# Mutating a minibinder against a pentatricopeptide repeat protein

The target is a pentatricopeptide repeat-containing protein from Triticinae, or possibly one domain of it.

Target sequence: MDGLCKKGRANEALKQWDVMEGHGLEPTDFTFSILLNCLCHASRIAYAIHLLEWSASSKCHAGAVAYNTVMSRLCEMGRWKRVLKLLTDMIKRGVTPNTRAFNIVIRALCSGGKLSIARGVVRNPGVSANVVTYNTLIHYWFHYCRDLHEVWRLISDMAAEKIAPDEVTCTTIVHGLCRDGKYDTATRNY

Starting binder, 63 residues: MTREERKRRIERILRRLGRRARRSGSPDLIELVQFLVNLYKAIKDEDDEALEDFSEILDGFLD

Predicted starting complex, target first:
Amino acid sequence: MDGLCKKGRANEALKQWDVMEGHGLEPTDFTFSILLNCLCHASRIAYAIHLLEWSASSKCHAGAVAYNTVMSRLCEMGRWKRVLKLLTDMIKRGVTPNTRAFNIVIRALCSGGKLSIARGVVRNPGVSANVVTYNTLIHYWFHYCRDLHEVWRLISDMAAEKIAPDEVTCTTIVHGLCRDGKYDTATRNY
Amino acid sequence: MTREERKRRIERILRRLGRRARRSGSPDLIELVQFLVNLYKAIKDEDDEALEDFSEILDGFLD
Repeated sequence: MDGLCKKGRANEALKQWDVMEGHGLEPTDFTFSILLNCLCHASRIAYAIHLLEWSASSKCHAGAVAYNTVMSRLCEMGRWKRVLKLLTDMIKRGVTPNTRAFNIVIRALCSGGKLSIARGVVRNPGVSANVVTYNTLIHYWFHYCRDLHEVWRLISDMAAEKIAPDEVTCTTIVHGLCRDGKYDTATRNY
Repeated sequence: MTREERKRRIERILRRLGRRARRSGSPDLIELVQFLVNLYKAIKDEDDEALEDFSEILDGFLD
């Protein structure tokens, strides 16, 4: 099944799934997640969502790995509404989301062009942000907005929250400055 | 449907989810509901399209 995913052969992966089901084999959460990843890679995301919904009424209990797999692909596509819908389905099914799930939603908002909303979520009380959260915001603000003033505000917010920048933070800033044609600034700050 | 009607609907759903989360005693579920509340606060006066989409998502949750 893994080898079929690398070639984008979603139909062959589904055939292997049908063979397993026909023999009464119950897939693990990892096996299920591999099938879902293969479907996502082949851009068959609607069918992957259908399988997640099917698993709720079956012996195959989708866990956080399966949900995060589909949510991450939706995130790469900028589909924040579908990511949020899957997050609420996780709750409904009793699958506990974690910090990764929250950061996937932030990333999906960013890639869907909703940067102001993503920042607003982080600034409101009661939600724990970490360095990954801020690195995501900085990356997308450079990529989509090219707004250095907002990037410096985000770094200031990190400092106010006592979240230390890491190597990814620094690399993200340098890469953004170089891409925007601010090479002299990036060289001096690095 | 008006913007204010949509806001009131979302707020009712979030209050219901908040009560469910508190009864469960799960810190993770409580934090998740707070995340949804923060998302609503960020949307409600800034992006009418996002507000409509958020309302539809939450309606589906209660079904």

Every structure and effect described here comes from comparing computed predictions, and none has been measured.

## Along the binder's second helix

Q: Would the L29V mutant be expected to bind the target less well than the parent sequence?

A: No, it is predicted to bind about as well. Binder L29, early in helix 2, rests against target I91. Valine is shorter and still hydrophobic, but the mutant has no reliable modelled placement, so the fate of that contact is unknown. The starting binder remains the parent sequence.

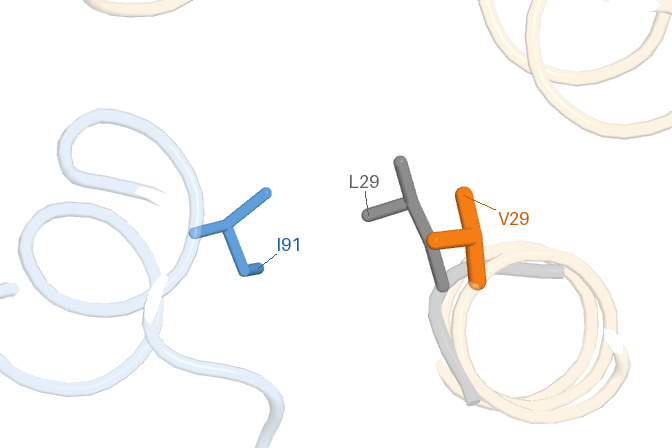
L29V beside target I91, with the old side chain in gray, the new one in orange and target residues in blue. These views use one predicted model apiece and draw its polar contacts as dashes; the text follows the consensus of the predictions, so the two can differ.

Q: Is A42H predicted to be favourable or unfavourable for binding?

A: Unfavourable. Binder A42 sits against target I117 and G120. Glycine has no side chain, which lets a small neighbour come very close, and a histidine ring probably needs more room than this spot offers. The mutant cannot be placed with confidence, so crowding is only an inference. A42 stays.

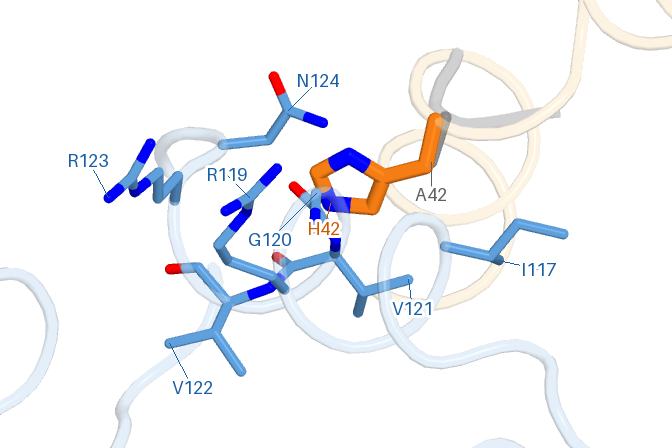
A42H laid onto the parent's pose, near target I117, G120 and V121.

Q: Does Q34P look like a gain or a loss for predicted binding?

A: Seemingly a loss. Binder Q34 lies against G126 in a target loop. Proline lacks the backbone NH that a helix needs for hydrogen bonding, so it may distort helix 2, which carries most of the interface. No dependable pose emerges to confirm this, and the mutation is dropped.

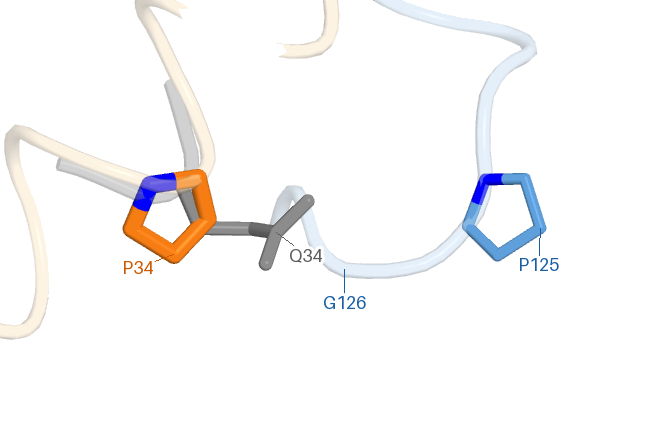
Q34P next to target P125 and G126.

Q: Would you expect F35L to loosen this binder's hold on the target?

A: Yes, the predicted hold loosens. Binder F35 nestles among target F102, V105, I106, V121 and V127, a broad hydrophobic pocket. Leucine is also nonpolar, but it is smaller and lacks the flat ring, so it plausibly fits less well. Where this mutant sits is uncertain. F35 is retained.

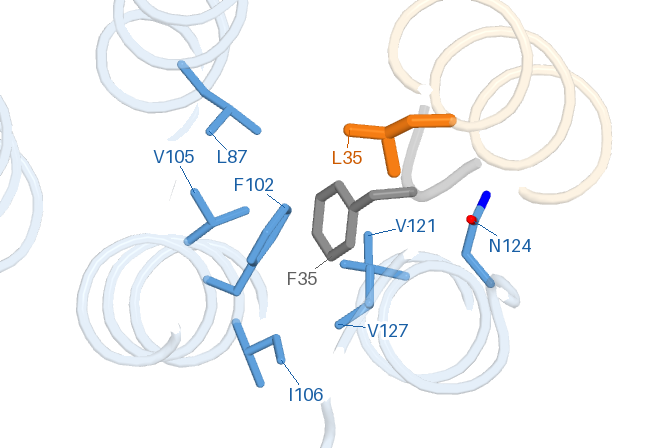
F35L among target residues including F102, V105, I106, V121 and V127.

Q: In which direction does E31A push predicted binding?

A: Downward. Although binder E31 is charged, its contact is with the ring of target F102. The carbon stem of glutamate can cover a nonpolar surface that alanine may be too short to reach. That reading is tentative, since the mutant's position is unresolved. The parent sequence is unchanged.

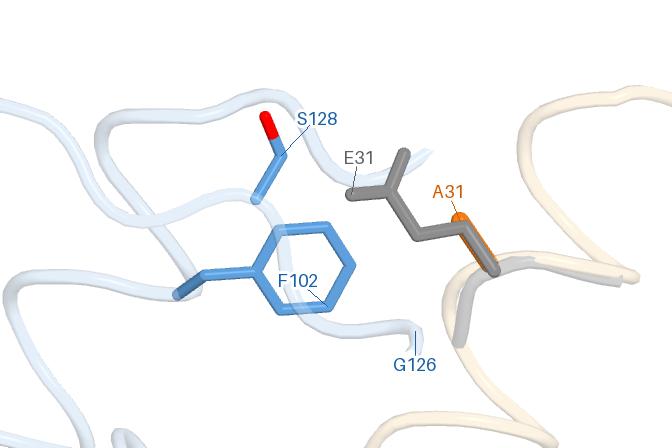
E31A with target F102, G126 and S128.

Q: Could L29R boost the binder's predicted affinity for the target?

A: No, binding likely stays level. Where leucine leans on target I91, arginine only grazes I91 and G94. Elsewhere, binder Q34 gains a hydrogen bond to the backbone of target P125, binder N38 trades its bond to P125 for one to target V121, and binder I57 leaves target K85. Tolerance of both valine and arginine suggests that position 29 contributes little. Leucine stays.

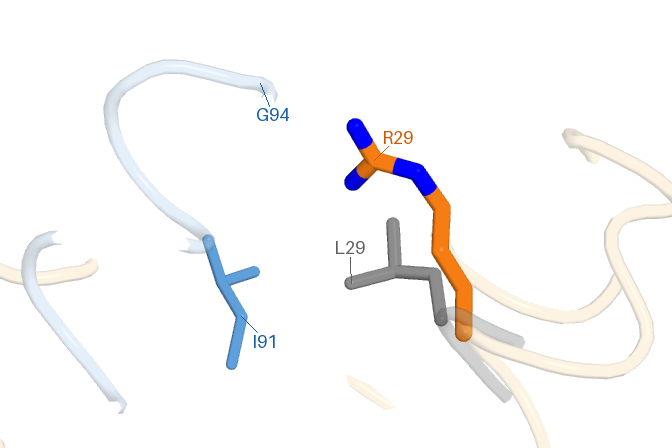
L29R beside target I91 and G94.

## The middle of helix 2 and the binder's C-terminus

Q: Would the L39Q mutant be expected to bind less well than the parent sequence?

A: Yes, it is predicted to bind less well. Binder L39 bridges target L84 and V121, both hydrophobic. Glutamine would put a polar amide between them, probably with nothing to replace its hydrogen bonds to water. The mutant has no trustworthy pose and is set aside.

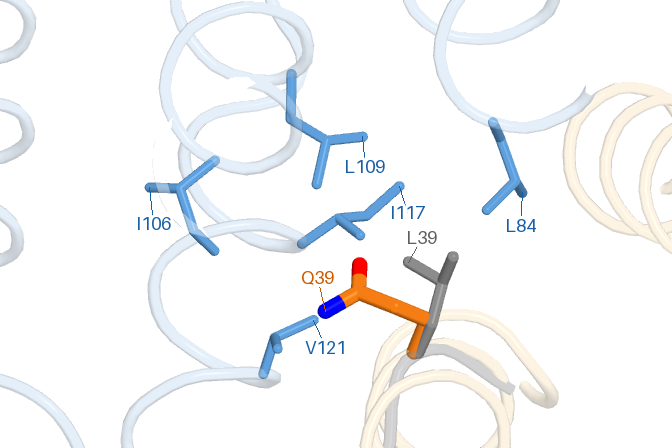
L39Q laid onto the parent's pose, near target L84, I106, L109, I117 and V121.

Q: Is N38A favourable or unfavourable for modelled binding?

A: Favourable, by a wide margin. Binder N38 touches target V121, N124 and V127 and hydrogen bonds to the backbone of N124 and P125. Alanine keeps only the packing with V121 and N124. Binder L29, L32 and Q34 also lose their contacts with target I91, P97 and G126, respectively.

These losses do not explain the improvement. Perhaps alanine, which suits a helix much better than asparagine, steadies helix 2, or avoids the cost of stripping water from an amide. N38A enters the parent sequence.

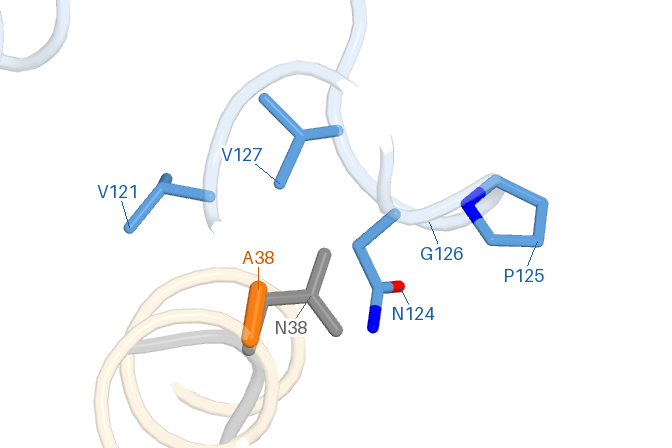
N38A against target V121 and the loop from N124 to V127.

Q: In your view, is L36E a gain or a loss for predicted binding?

A: Seemingly a heavy loss. Binder L36 only brushes target L84, yet the glutamate mutant has no convincing placement. A charge beside this hydrophobic surface is probably costly, and the leucine may also support the binder's own fold. The mutation is discarded.

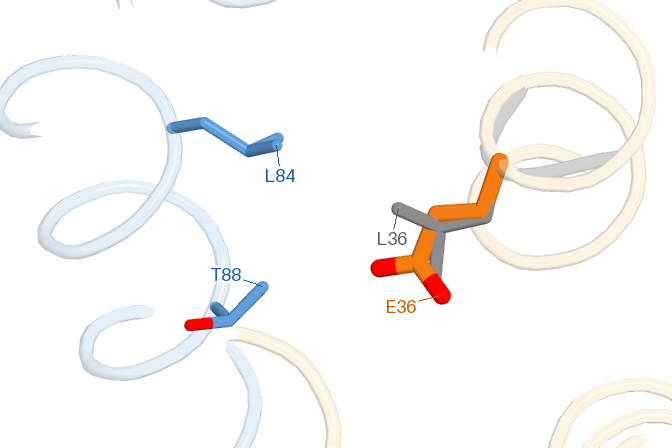
L36E laid onto the parent's pose, near target L84 and T88.

Q: Would you expect D63L to loosen the binder's hold?

A: Yes, the modelled hold loosens sharply. Binder D63 is the C-terminal residue and makes only glancing contact with target K92, as does the leucine replacing it. The contacts therefore leave the drop unexplained, though a negative side chain may be useful near that lysine even without a salt bridge. D63 stays.

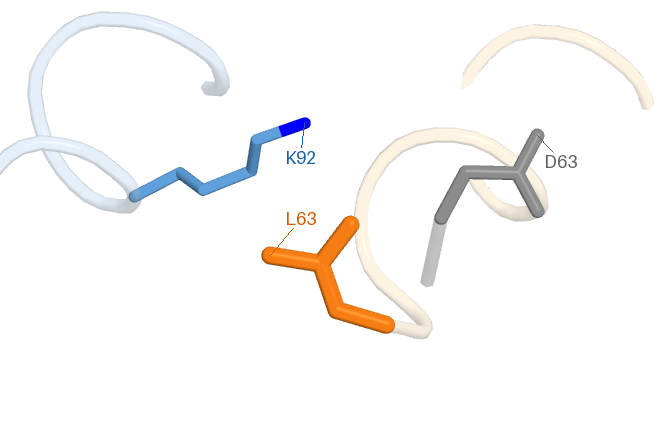
D63L near target K92.

## The surface around target I91 and F102

Q: In which direction does L32M move predicted binding?

A: Steeply downward. Binder L32 packs against target L87, I91 and F102, and methionine reaches the same residues. The one contact lost is elsewhere, between binder F54 and target L84. A branched leucine may fill this site more snugly than a flexible methionine, but the contacts hardly account for so large an effect. L32 is kept.

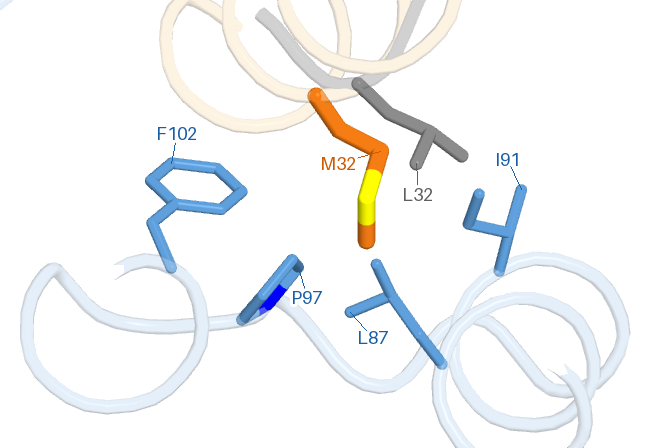
L32M among target L87, I91, P97 and F102.

Q: Could L29M raise the computed affinity for the target?

A: No, it likely reduces binding. In the present parent sequence, binder L29 scarcely reaches target I91, whereas methionine settles against both I91 and V95. Binder L32, I57 and F61 also gain contacts with target P97, K85 and K92, respectively. The added contacts offer no reason for the decline, and they show that touching more of the target need not improve a prediction. The mutation is dropped.

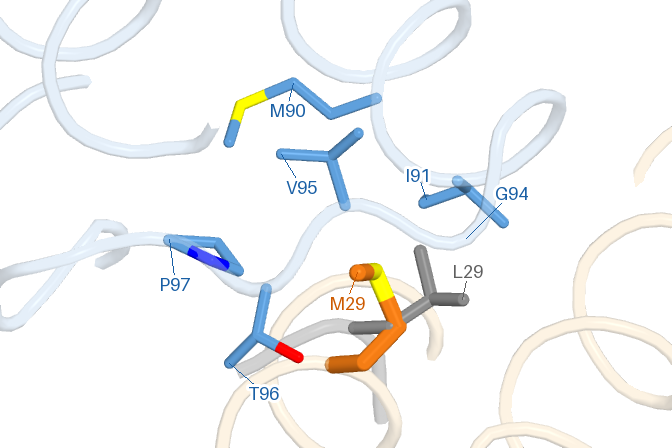
L29M with the old binder laid onto the new pose, near target I91, V95 and P97.

Q: Would the F35W mutant be expected to bind less well than the parent sequence?

A: Yes, far less well in the prediction. Binder F35 here contacts target F102, V105, I106 and V121. Tryptophan keeps the aromatic character but adds a second ring, and the mutant cannot be positioned reliably. Since the smaller leucine also fares worse, the pocket seems matched to phenylalanine's size and shape. F35 stays.

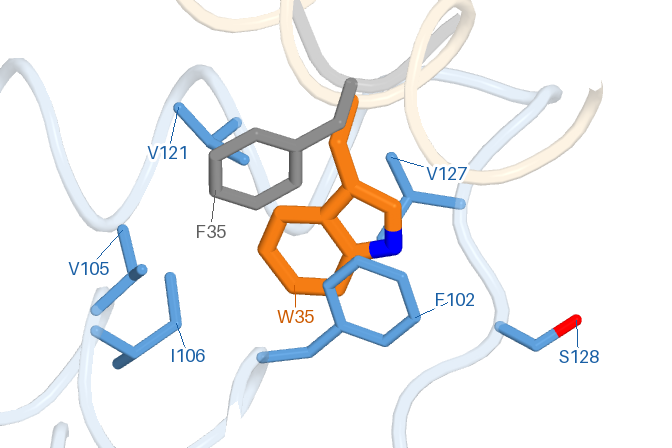
F35W among target residues including F102, V105, I106 and V121.

## The ends of helix 2 and the face of helix 3

Q: Is I43M predicted to be favourable or unfavourable for binding?

A: Favourable. Binder I43, late in helix 2, packs against target I117, and methionine does the same. The only contact change is a lost hydrogen bond from the backbone of binder G60 to target K92, which does not explain a gain. An unbranched hydrophobic chain may adapt better to I117, and methionine is also comfortable in a helix. I43M joins N38A in the parent sequence.

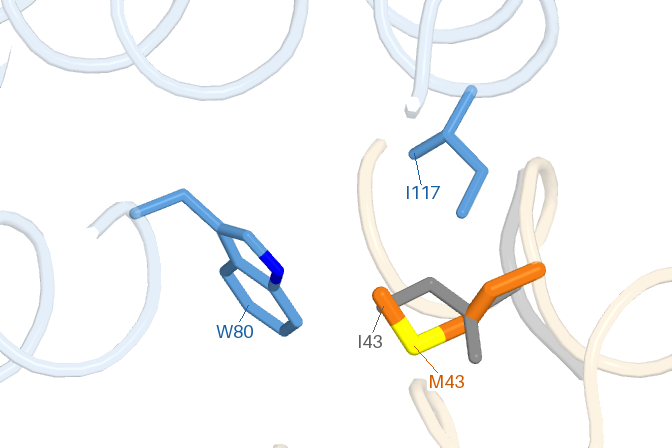
I43M beside target W80 and I117.

Q: Would you call D28Q a gain or a loss for predicted binding?

A: Seemingly neither; it is a wash. Binder D28, at the start of helix 2, hydrogen bonds to target T96 and lies against T96 and P97. Glutamine preserves all of this, so the negative charge appears dispensable. A new hydrogen bond from binder E46 to target S116 brings no evident benefit. The parent sequence keeps D28.

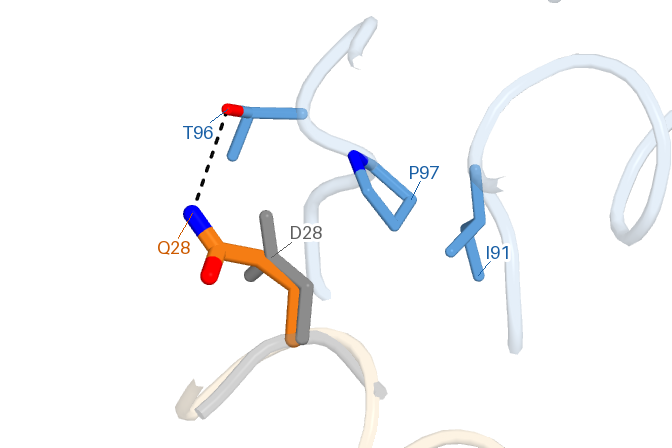
D28Q with target I91, T96 and P97.

Q: Would you expect M43Q to loosen the hold on the target?

A: Yes, the predicted hold loosens greatly. Glutamine is about as long as methionine and still reaches target I117, but presents a polar tip to it. Binder D28, E31 and L39 lose their contacts with target P97, F102 and L84, respectively, while the backbone bond from binder G60 to target K92 returns. Taken with isoleucine and methionine, this suggests that position 43 needs a nonpolar side chain as well as reach. M43 stays.

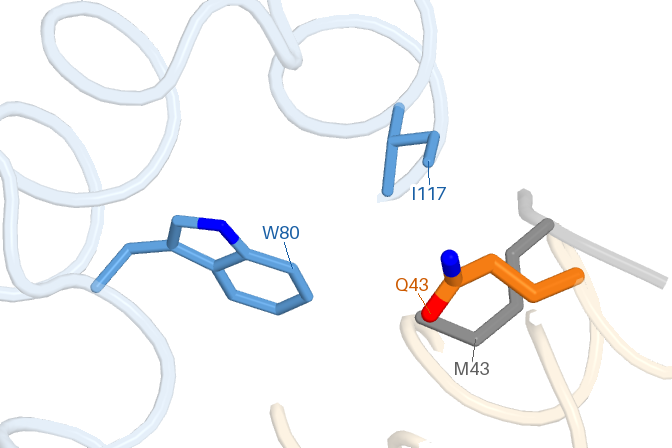
M43Q beside target W80 and I117.

Q: In which direction does I57V push computed binding?

A: Upward. Binder I57, on helix 3, touches target K81 and L84. Valine, one carbon smaller, keeps the hydrophobic contact with L84 and gives up the one with K81. The smaller residue may let the helices settle together more easily, though the contacts alone do not establish why it helps. I57V is carried forward.

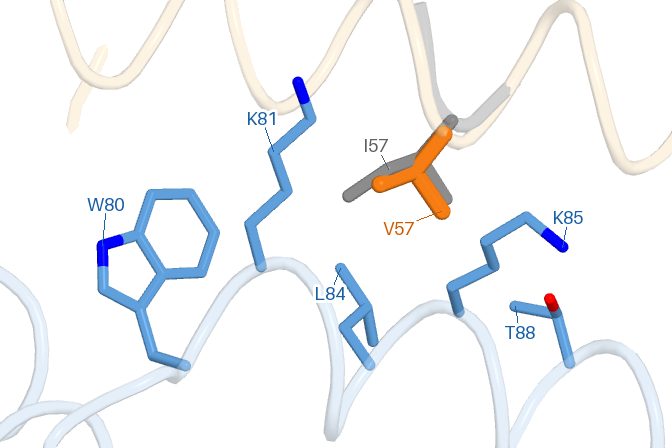
I57V near target W80, K81, L84, K85 and T88.

## The resulting interface

The best design combines N38A, I43M and I57V. It has a confidently modelled interface and is predicted to bind far better than the starting binder.

Final sequence: MTREERKRRIERILRRLGRRARRSGSPDLIELVQFLVALYKAMKDEDDEALEDFSEVLDGFLD

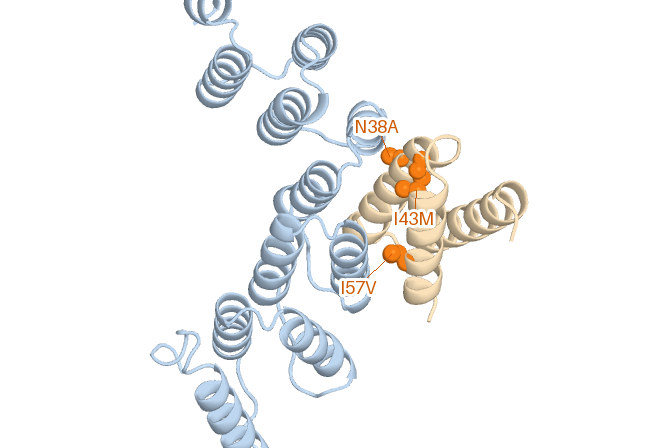
The whole final complex, with the target in pale blue, the binder in pale orange and side chains that differ from the start as orange spheres.

## What this target wants from a binder

The predictions favor a closely fitted hydrophobic face on binder helix 2. Its centre is phenylalanine at 35, in the pocket formed by target F102, V105, I106, V121 and V127. Around it, they favor leucine at 32 near target L87 and I91, leucines at 36 and 39 against target L84, and methionine at 43 against target I117. Small side chains are preferred at binder 38 and 42, where alanines face target V121 and N124, and I117 and G120, respectively. On helix 3, valine at 57 is favored against target L84.

At the rim, the predictions favor keeping binder E31 beside target F102 and binder D63 at the terminus, while position 28 accepts aspartate or glutamine as a partner for target T96. The final model also has salt bridges from binder D47 and E49 to target K114 and from binder D53 and E56 to target K81. Binder F54 packs on target L84, and binder F61 on target T88 and K92. None of these residues is tested by mutation.

The predictions disfavor polar or charged replacements at binder 36, 39 and 43, histidine at 42, proline at 34, leucine or tryptophan at 35, and methionine at 29 or 32. Overall, they favor side chains of fitting size and polarity over simply adding contacts.